The target is methylated-DNA--[protein]-cysteine S-methyltransferase from Thermoflavifilum.

Target sequence: MAVAYQQYLFTSLGWLHIRATDQALTAIQFSEKQGTDQPNELTFRAACQLTEFLEKKRTSFDLPLEFRGTDFQKKVWLALQRIPYGHTITYTELALWLGDEKCIRAAAHASGTNPLLILVPCHRVVGSHGHLTGYAGGLWRKQKLLELEGALAMQAEISW

Starting minibinder sequence: NFRRRRLQRRLRRKFAKKLQRQQKKVEKVEAQLQNGEITEEEAKAQKMQLILEAVKVSTAYRKVMRQLARGEEGTEEAQEDLAELEELLDQ

Folding the sequences together gives this model.
Amino acid sequence: MAVAYQQYLFTSLGWLHIRATDQALTAIQFSEKQGTDQPNELTFRAACQLTEFLEKKRTSFDLPLEFRGTDFQKKVWLALQRIPYGHTITYTELALWLGDEKCIRAAAHASGTNPLLILVPCHRVVGSHGHLTGYAGGLWRKQKLLELEGALAMQAEISW
Amino acid sequence: NFRRRRLQRRLRRKFAKKLQRQQKKVEKVEAQLQNGEITEEEAKAQKMQLILEAVKVSTAYRKVMRQLARGEEGTEEAQEDLAELEELLDQ
């Protein structure tokens, strides 16, 4: 069994819990409290890049990720990574990108199970008319992330 | 209220810069390894020390930021914690 590392990062959005193997990040989740740090180079690189991102010094990430989930979940999470910084798409648009507009509910559910928050930008998927609808880290964090990226103003312009 | 928010922003920016400095030191250690100046075991140990130093700064940062969020900055403990954090951030 691979050695698991973890690191907690305090941010303007609260605690981020970063988990990794020796080779890749496996989870980034919001946490109510700090746990014990057992860092490695990857959890530290992630902490540095997340801090830069939240300070508007970085718009993309250079980190190895390992997705753990079903084939459909992985397909959705890979599609989410195509959404550019500062932009949003709707759940309908995400389903179309996946090749099947009938999978809107399944795609929305898979987006909500995203194990690597922020790095896999599920916060950039919104409902019709710009409604935020849901986010694993809570809607206030989703709003803060979109405001940080300038996406709410751009989403409003696109949605006209 | 405004003074507190200004201090929080300043500390957040200094913390971000401290992490960046630590990451650059980690990158320098990696360069020394690639140049043959140190062994893999030495590089691993030096990188881990730099990472753990950053965790110590993060722990101090969290404590101070929580005290500020609770309005506790006037206590002697909070003033001592802030002084310690400022020292760590400036290293």

All structures and binding effects described here are computed predictions, not measurements.

Problem: The binder's K47, on helix 2, lies against target E41 and forms a salt bridge with it. Judge the K47R candidate: does predicted binding drop?

Solution: Yes, it drops sharply, and the starting design remains the parent, the one we build on. The candidate cannot be placed on the target with confidence. Arginine keeps the charge, so the site probably depends on lysine's particular reach or shape.

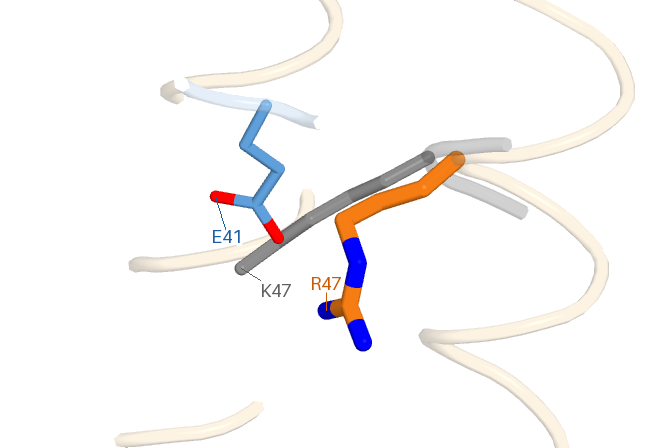
K47R overlaid on the parent's pose near target E41, with the old side chain gray, the new one orange and the target blue. The close-ups each come from a single predicted structure, whose polar contacts are dashed; a bond that most other predictions lack is treated as absent in the text.

Problem: On binder helix 1, Q22 rests against target F44. So, Q22L: good idea or bad idea for binding?

Solution: Bad idea; predicted binding falls steeply, and no reliable complex emerges. Leucine seems a natural partner for an aromatic ring, and the contacts do not explain why glutamine does so much better.

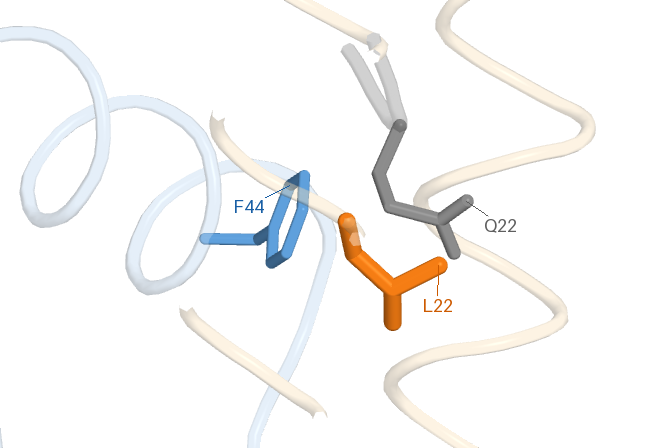
Q22L beside target F44.

Problem: I51, on binder helix 2, nestles among target P39, E41 and F44. Is I51T tolerated without loss of affinity?

Solution: No, much of the predicted affinity is lost, and the binder's placement becomes uncertain. Threonine is smaller and more polar, so it probably covers the proline and phenylalanine rings poorly.

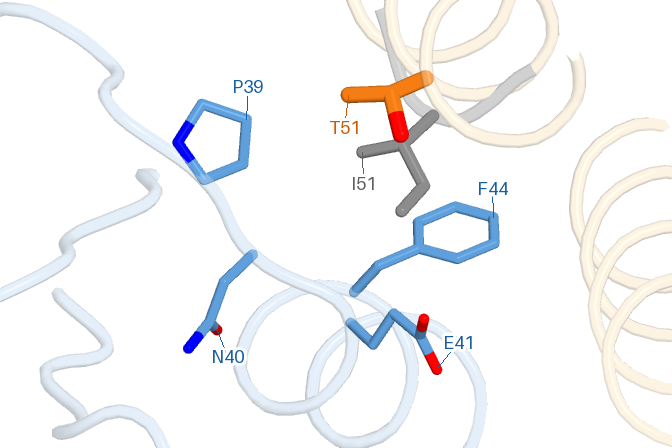
I51T overlaid on the parent's pose, with target P39, N40, E41 and F44.

Problem: F15, on binder helix 1, leans on target L9. Does the F15H candidate bind more tightly than the parent?

Solution: No; binding is predicted to be far weaker, with no dependable arrangement of the two chains. Histidine keeps a ring, but its polar nitrogens likely make it a poor partner for leucine.

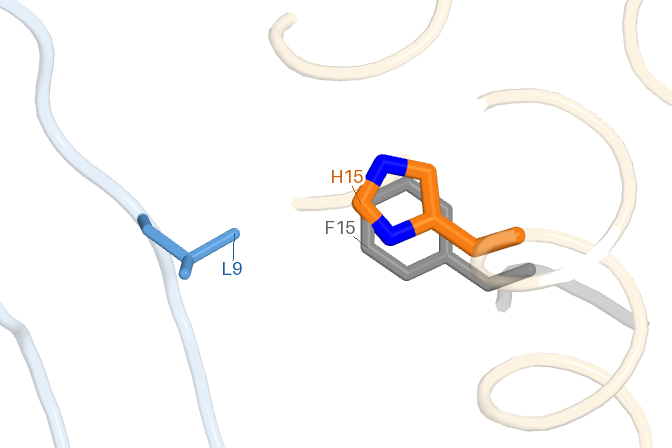
F15H next to target L9.

Problem: R66, on binder helix 2, has no consistent contact with the target. Does R66Q weaken or strengthen binding?

Solution: It strengthens predicted binding, and this candidate becomes the parent. Q66 settles against target W15, while binder R62 stops packing against target Q34. A shorter, neutral side chain may sit more comfortably beside the tryptophan.

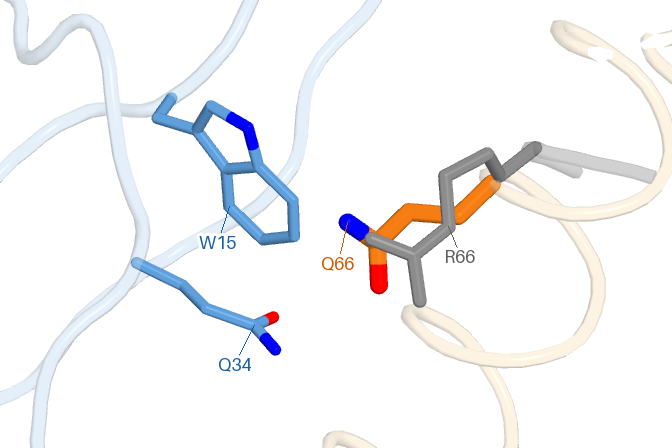
R66Q with target W15 and Q34.

Problem: On binder helix 1, Q20 only grazes target E52, and E27 has no regular partner. Is the candidate with both Q20R and E27D a stronger binder?

Solution: Yes, it is predicted to be stronger, and both substitutions carry forward. R20 forms a salt bridge with target E52, while D27 still lacks a partner. Binder R12 also gains a salt bridge to target E55, and binder L19 meets target F44. Charge pairing with the glutamates is a plausible reason, but neither substitution is tested alone, so neither can take the credit.

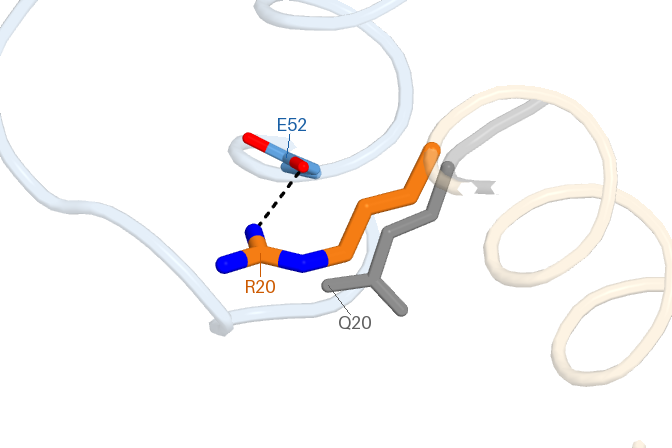
Q20R near target E52.

Problem: Binder I51 sits against target P39, E41 and F44, while Y61, further along helix 2, brushes target F10. Judge the candidate combining I51H and Y61V: does binding drop?

Solution: Yes, computed binding drops a long way. The binder adopts a different pose, with H51 against target R82 and P84, and V61 against target L96. The I51T result makes the loss of isoleucine a suspect, though the two substitutions cannot be separated here.

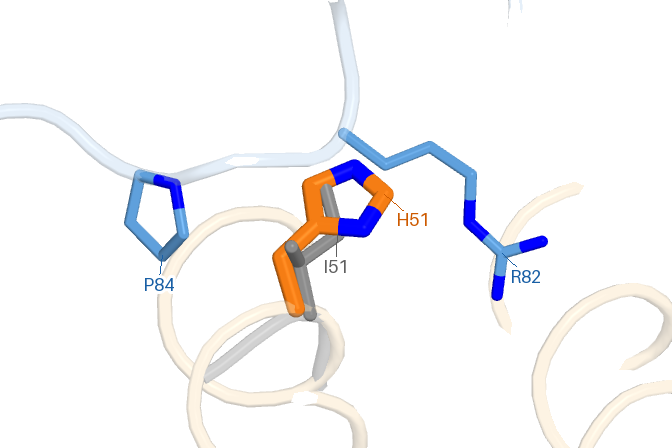
I51H with target R82 and P84, the parent overlaid on the candidate's pose.

Problem: R62, on binder helix 2, lies against target F10 and W15 and hydrogen-bonds to target Q34. Now, R62A: good idea or bad idea?

Solution: Good idea; predicted affinity rises greatly, and this is the new parent. Alanine gives up the hydrogen bond but still touches both rings, and binder L19 loses contact with target F44. A methyl group probably lets the helix fit this aromatic patch without having to accommodate a long, charged side chain.

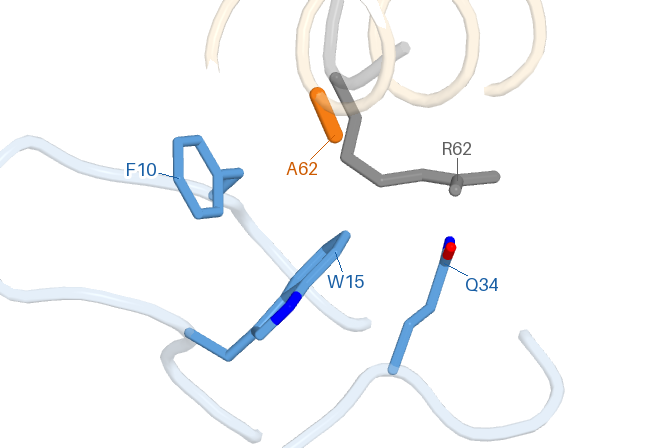
R62A among target F10, W15 and Q34.

Problem: T59, on binder helix 2, only just reaches target Q34. Is T59S tolerated without loss of affinity?

Solution: Yes, predicted affinity is about the same, so the parent stays. Serine touches Q34 just as lightly, which suggests that threonine's extra methyl group contributes little.

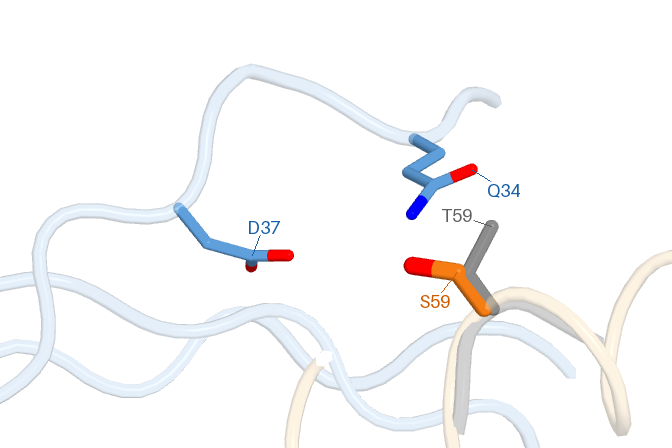
T59S with target Q34 and D37.

Problem: R12, on binder helix 1, rests on target E55 and forms a salt bridge with it. Does the R12K candidate bind more tightly than the parent?

Solution: No, modelled binding is essentially unchanged, and R12 is kept. Lysine merely skims target S12 and E55, so the salt bridge appears dispensable.

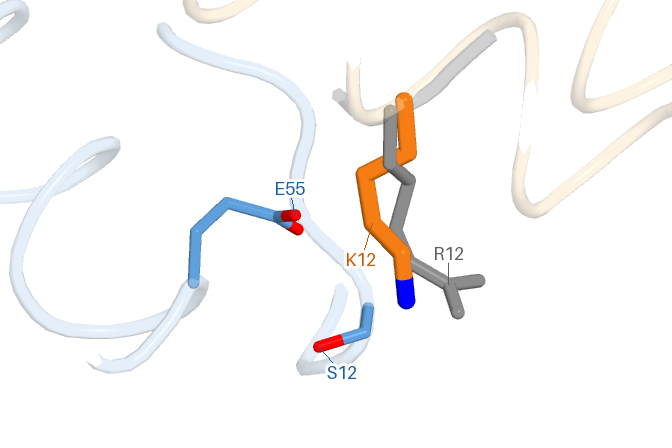
R12K near target S12 and E55.

Problem: Binder A62 touches target F10 and W15 from helix 2. Does A62M weaken or strengthen binding?

Solution: It weakens predicted binding, so alanine stays. Methionine contacts both rings and adds target L9, and binder L19 regains target F44. More contact need not mean a better fit: with both arginine and methionine faring worse than alanine, this spot seems to have little room.

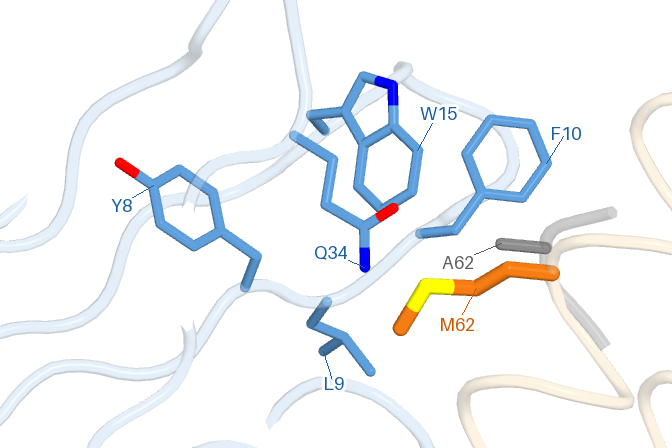
A62M with target Y8, L9, F10, W15 and Q34.

Problem: Return to binder R12, paired with target E55. Is the R12Y candidate a stronger binder?

Solution: No, it is predicted to bind about as well, and the parent stands. Tyrosine lies against E55 and hydrogen-bonds to the backbone of target L54 and E55. Binder A16 now touches E55, and binder R20 forms a salt bridge to it but also nears the like-charged target K57. Binder L19 loses target C48. These changes may cancel, or position 12 may simply be permissive.

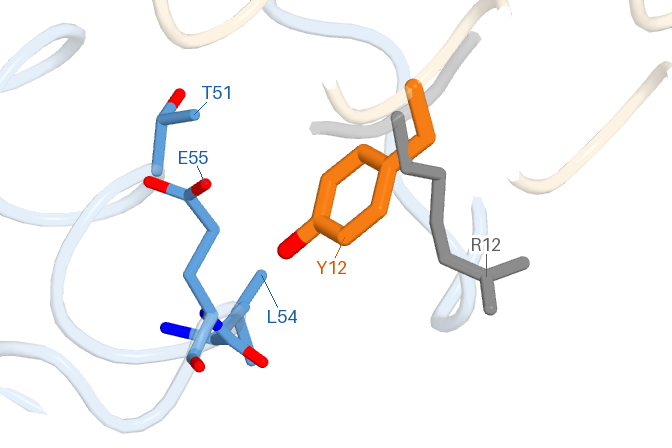
R12Y alongside target T51, L54 and E55.

Problem: M48, on binder helix 2, makes glancing contact with target P39. Judge the M48Y candidate: does binding drop?

Solution: No, predicted binding holds steady, and the substitution is not carried forward. Tyrosine sits against P39, but binder L52 loses its contact with that proline, so one contact seems to replace another.

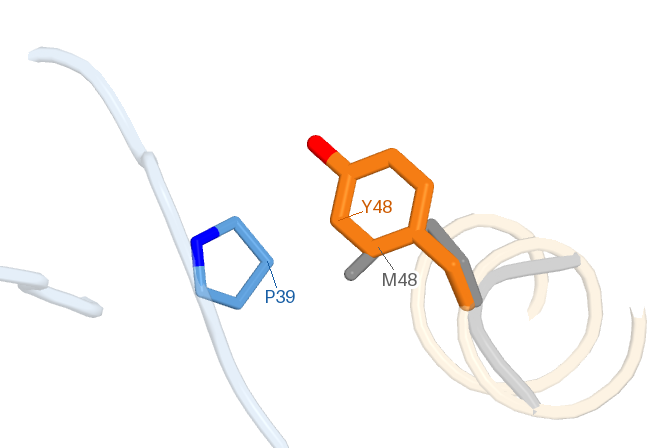
M48Y beside target P39.

Problem: L19, on binder helix 1, is tucked against target C48 and T51. What about L19R: good idea or bad idea?

Solution: Bad idea; computed binding plunges, and leucine stays. Arginine keeps C48 but loses T51, while binder V26 picks up target F44. The likely cost is putting a charge on a surface better suited to a hydrophobic side chain.

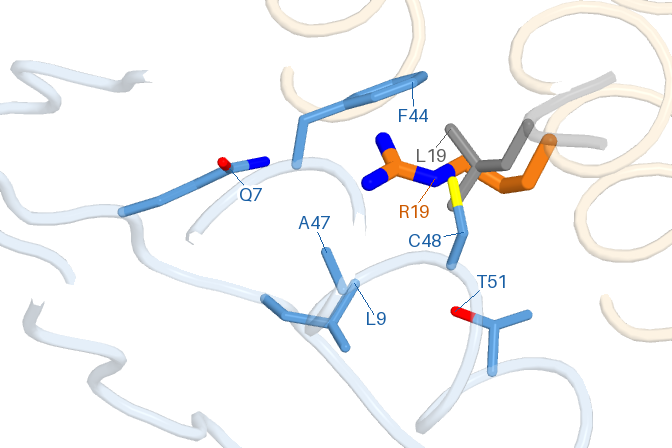
L19R with target Q7, L9, F44, A47, C48 and T51.

Problem: Y61, on binder helix 2, has only a light touch on target F10. Is Y61F tolerated without loss of affinity?

Solution: Yes, with predicted affinity about unchanged, so the parent is retained. Phenylalanine grazes F10 as tyrosine does, suggesting that the hydroxyl is unnecessary. Binder R12 loses its salt bridge to target E55, again at no apparent cost.

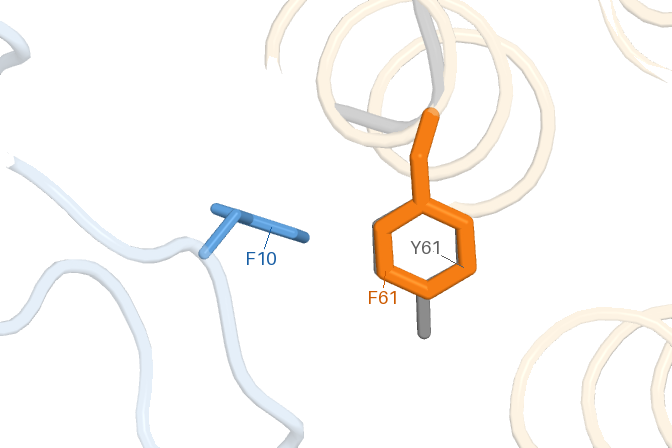
Y61F next to target F10.

The best design overall carries Q20R, E27D, R62A and R66Q. Its interface is confidently modelled, and it is predicted to bind far better than the starting design.

Final sequence: NFRRRRLQRRLRRKFAKKLRRQQKKVDKVEAQLQNGEITEEEAKAQKMQLILEAVKVSTAYAKVMQQLARGEEGTEEAQEDLAELEELLDQ

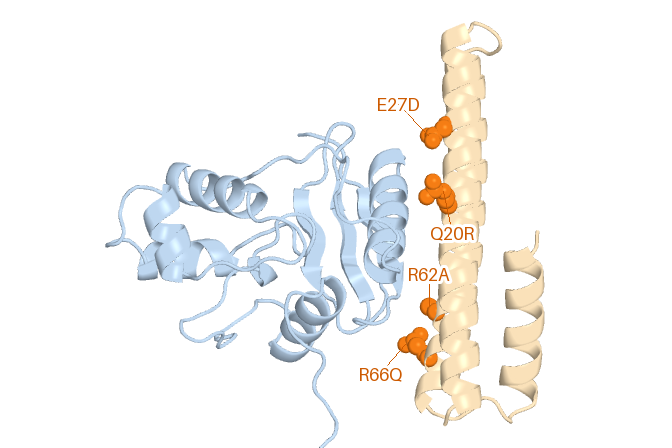
The whole final complex, with the target pale blue, the binder pale orange and the side chains that differ from the start as orange spheres.

What, then, does this target want from a binder? The predictions favor hydrophobic side chains at the heart of the interface: binder F15 against target L9, L19 against target C48 and T51, and I51 against target P39, E41 and F44. The polar or charged replacements tried there all fare far worse. Some polar positions are just as demanding: the predictions prefer binder K47 to arginine opposite target E41, and binder Q22 to leucine against target F44.

At the target's aromatic pair, F10 and W15, they favor a small alanine at binder position 62 and glutamine over arginine at 66, which touches F10 in the final complex. They also favor binder R20, facing target E52, together with D27, although these are judged only as a pair. Binder positions 12, 48, 59 and 61 accept the single substitutions tried, without predicted gain. The predictions argue against bulk at position 62, against polarity at 15, 19 and 51, and against assuming that an extra contact will bring tighter binding.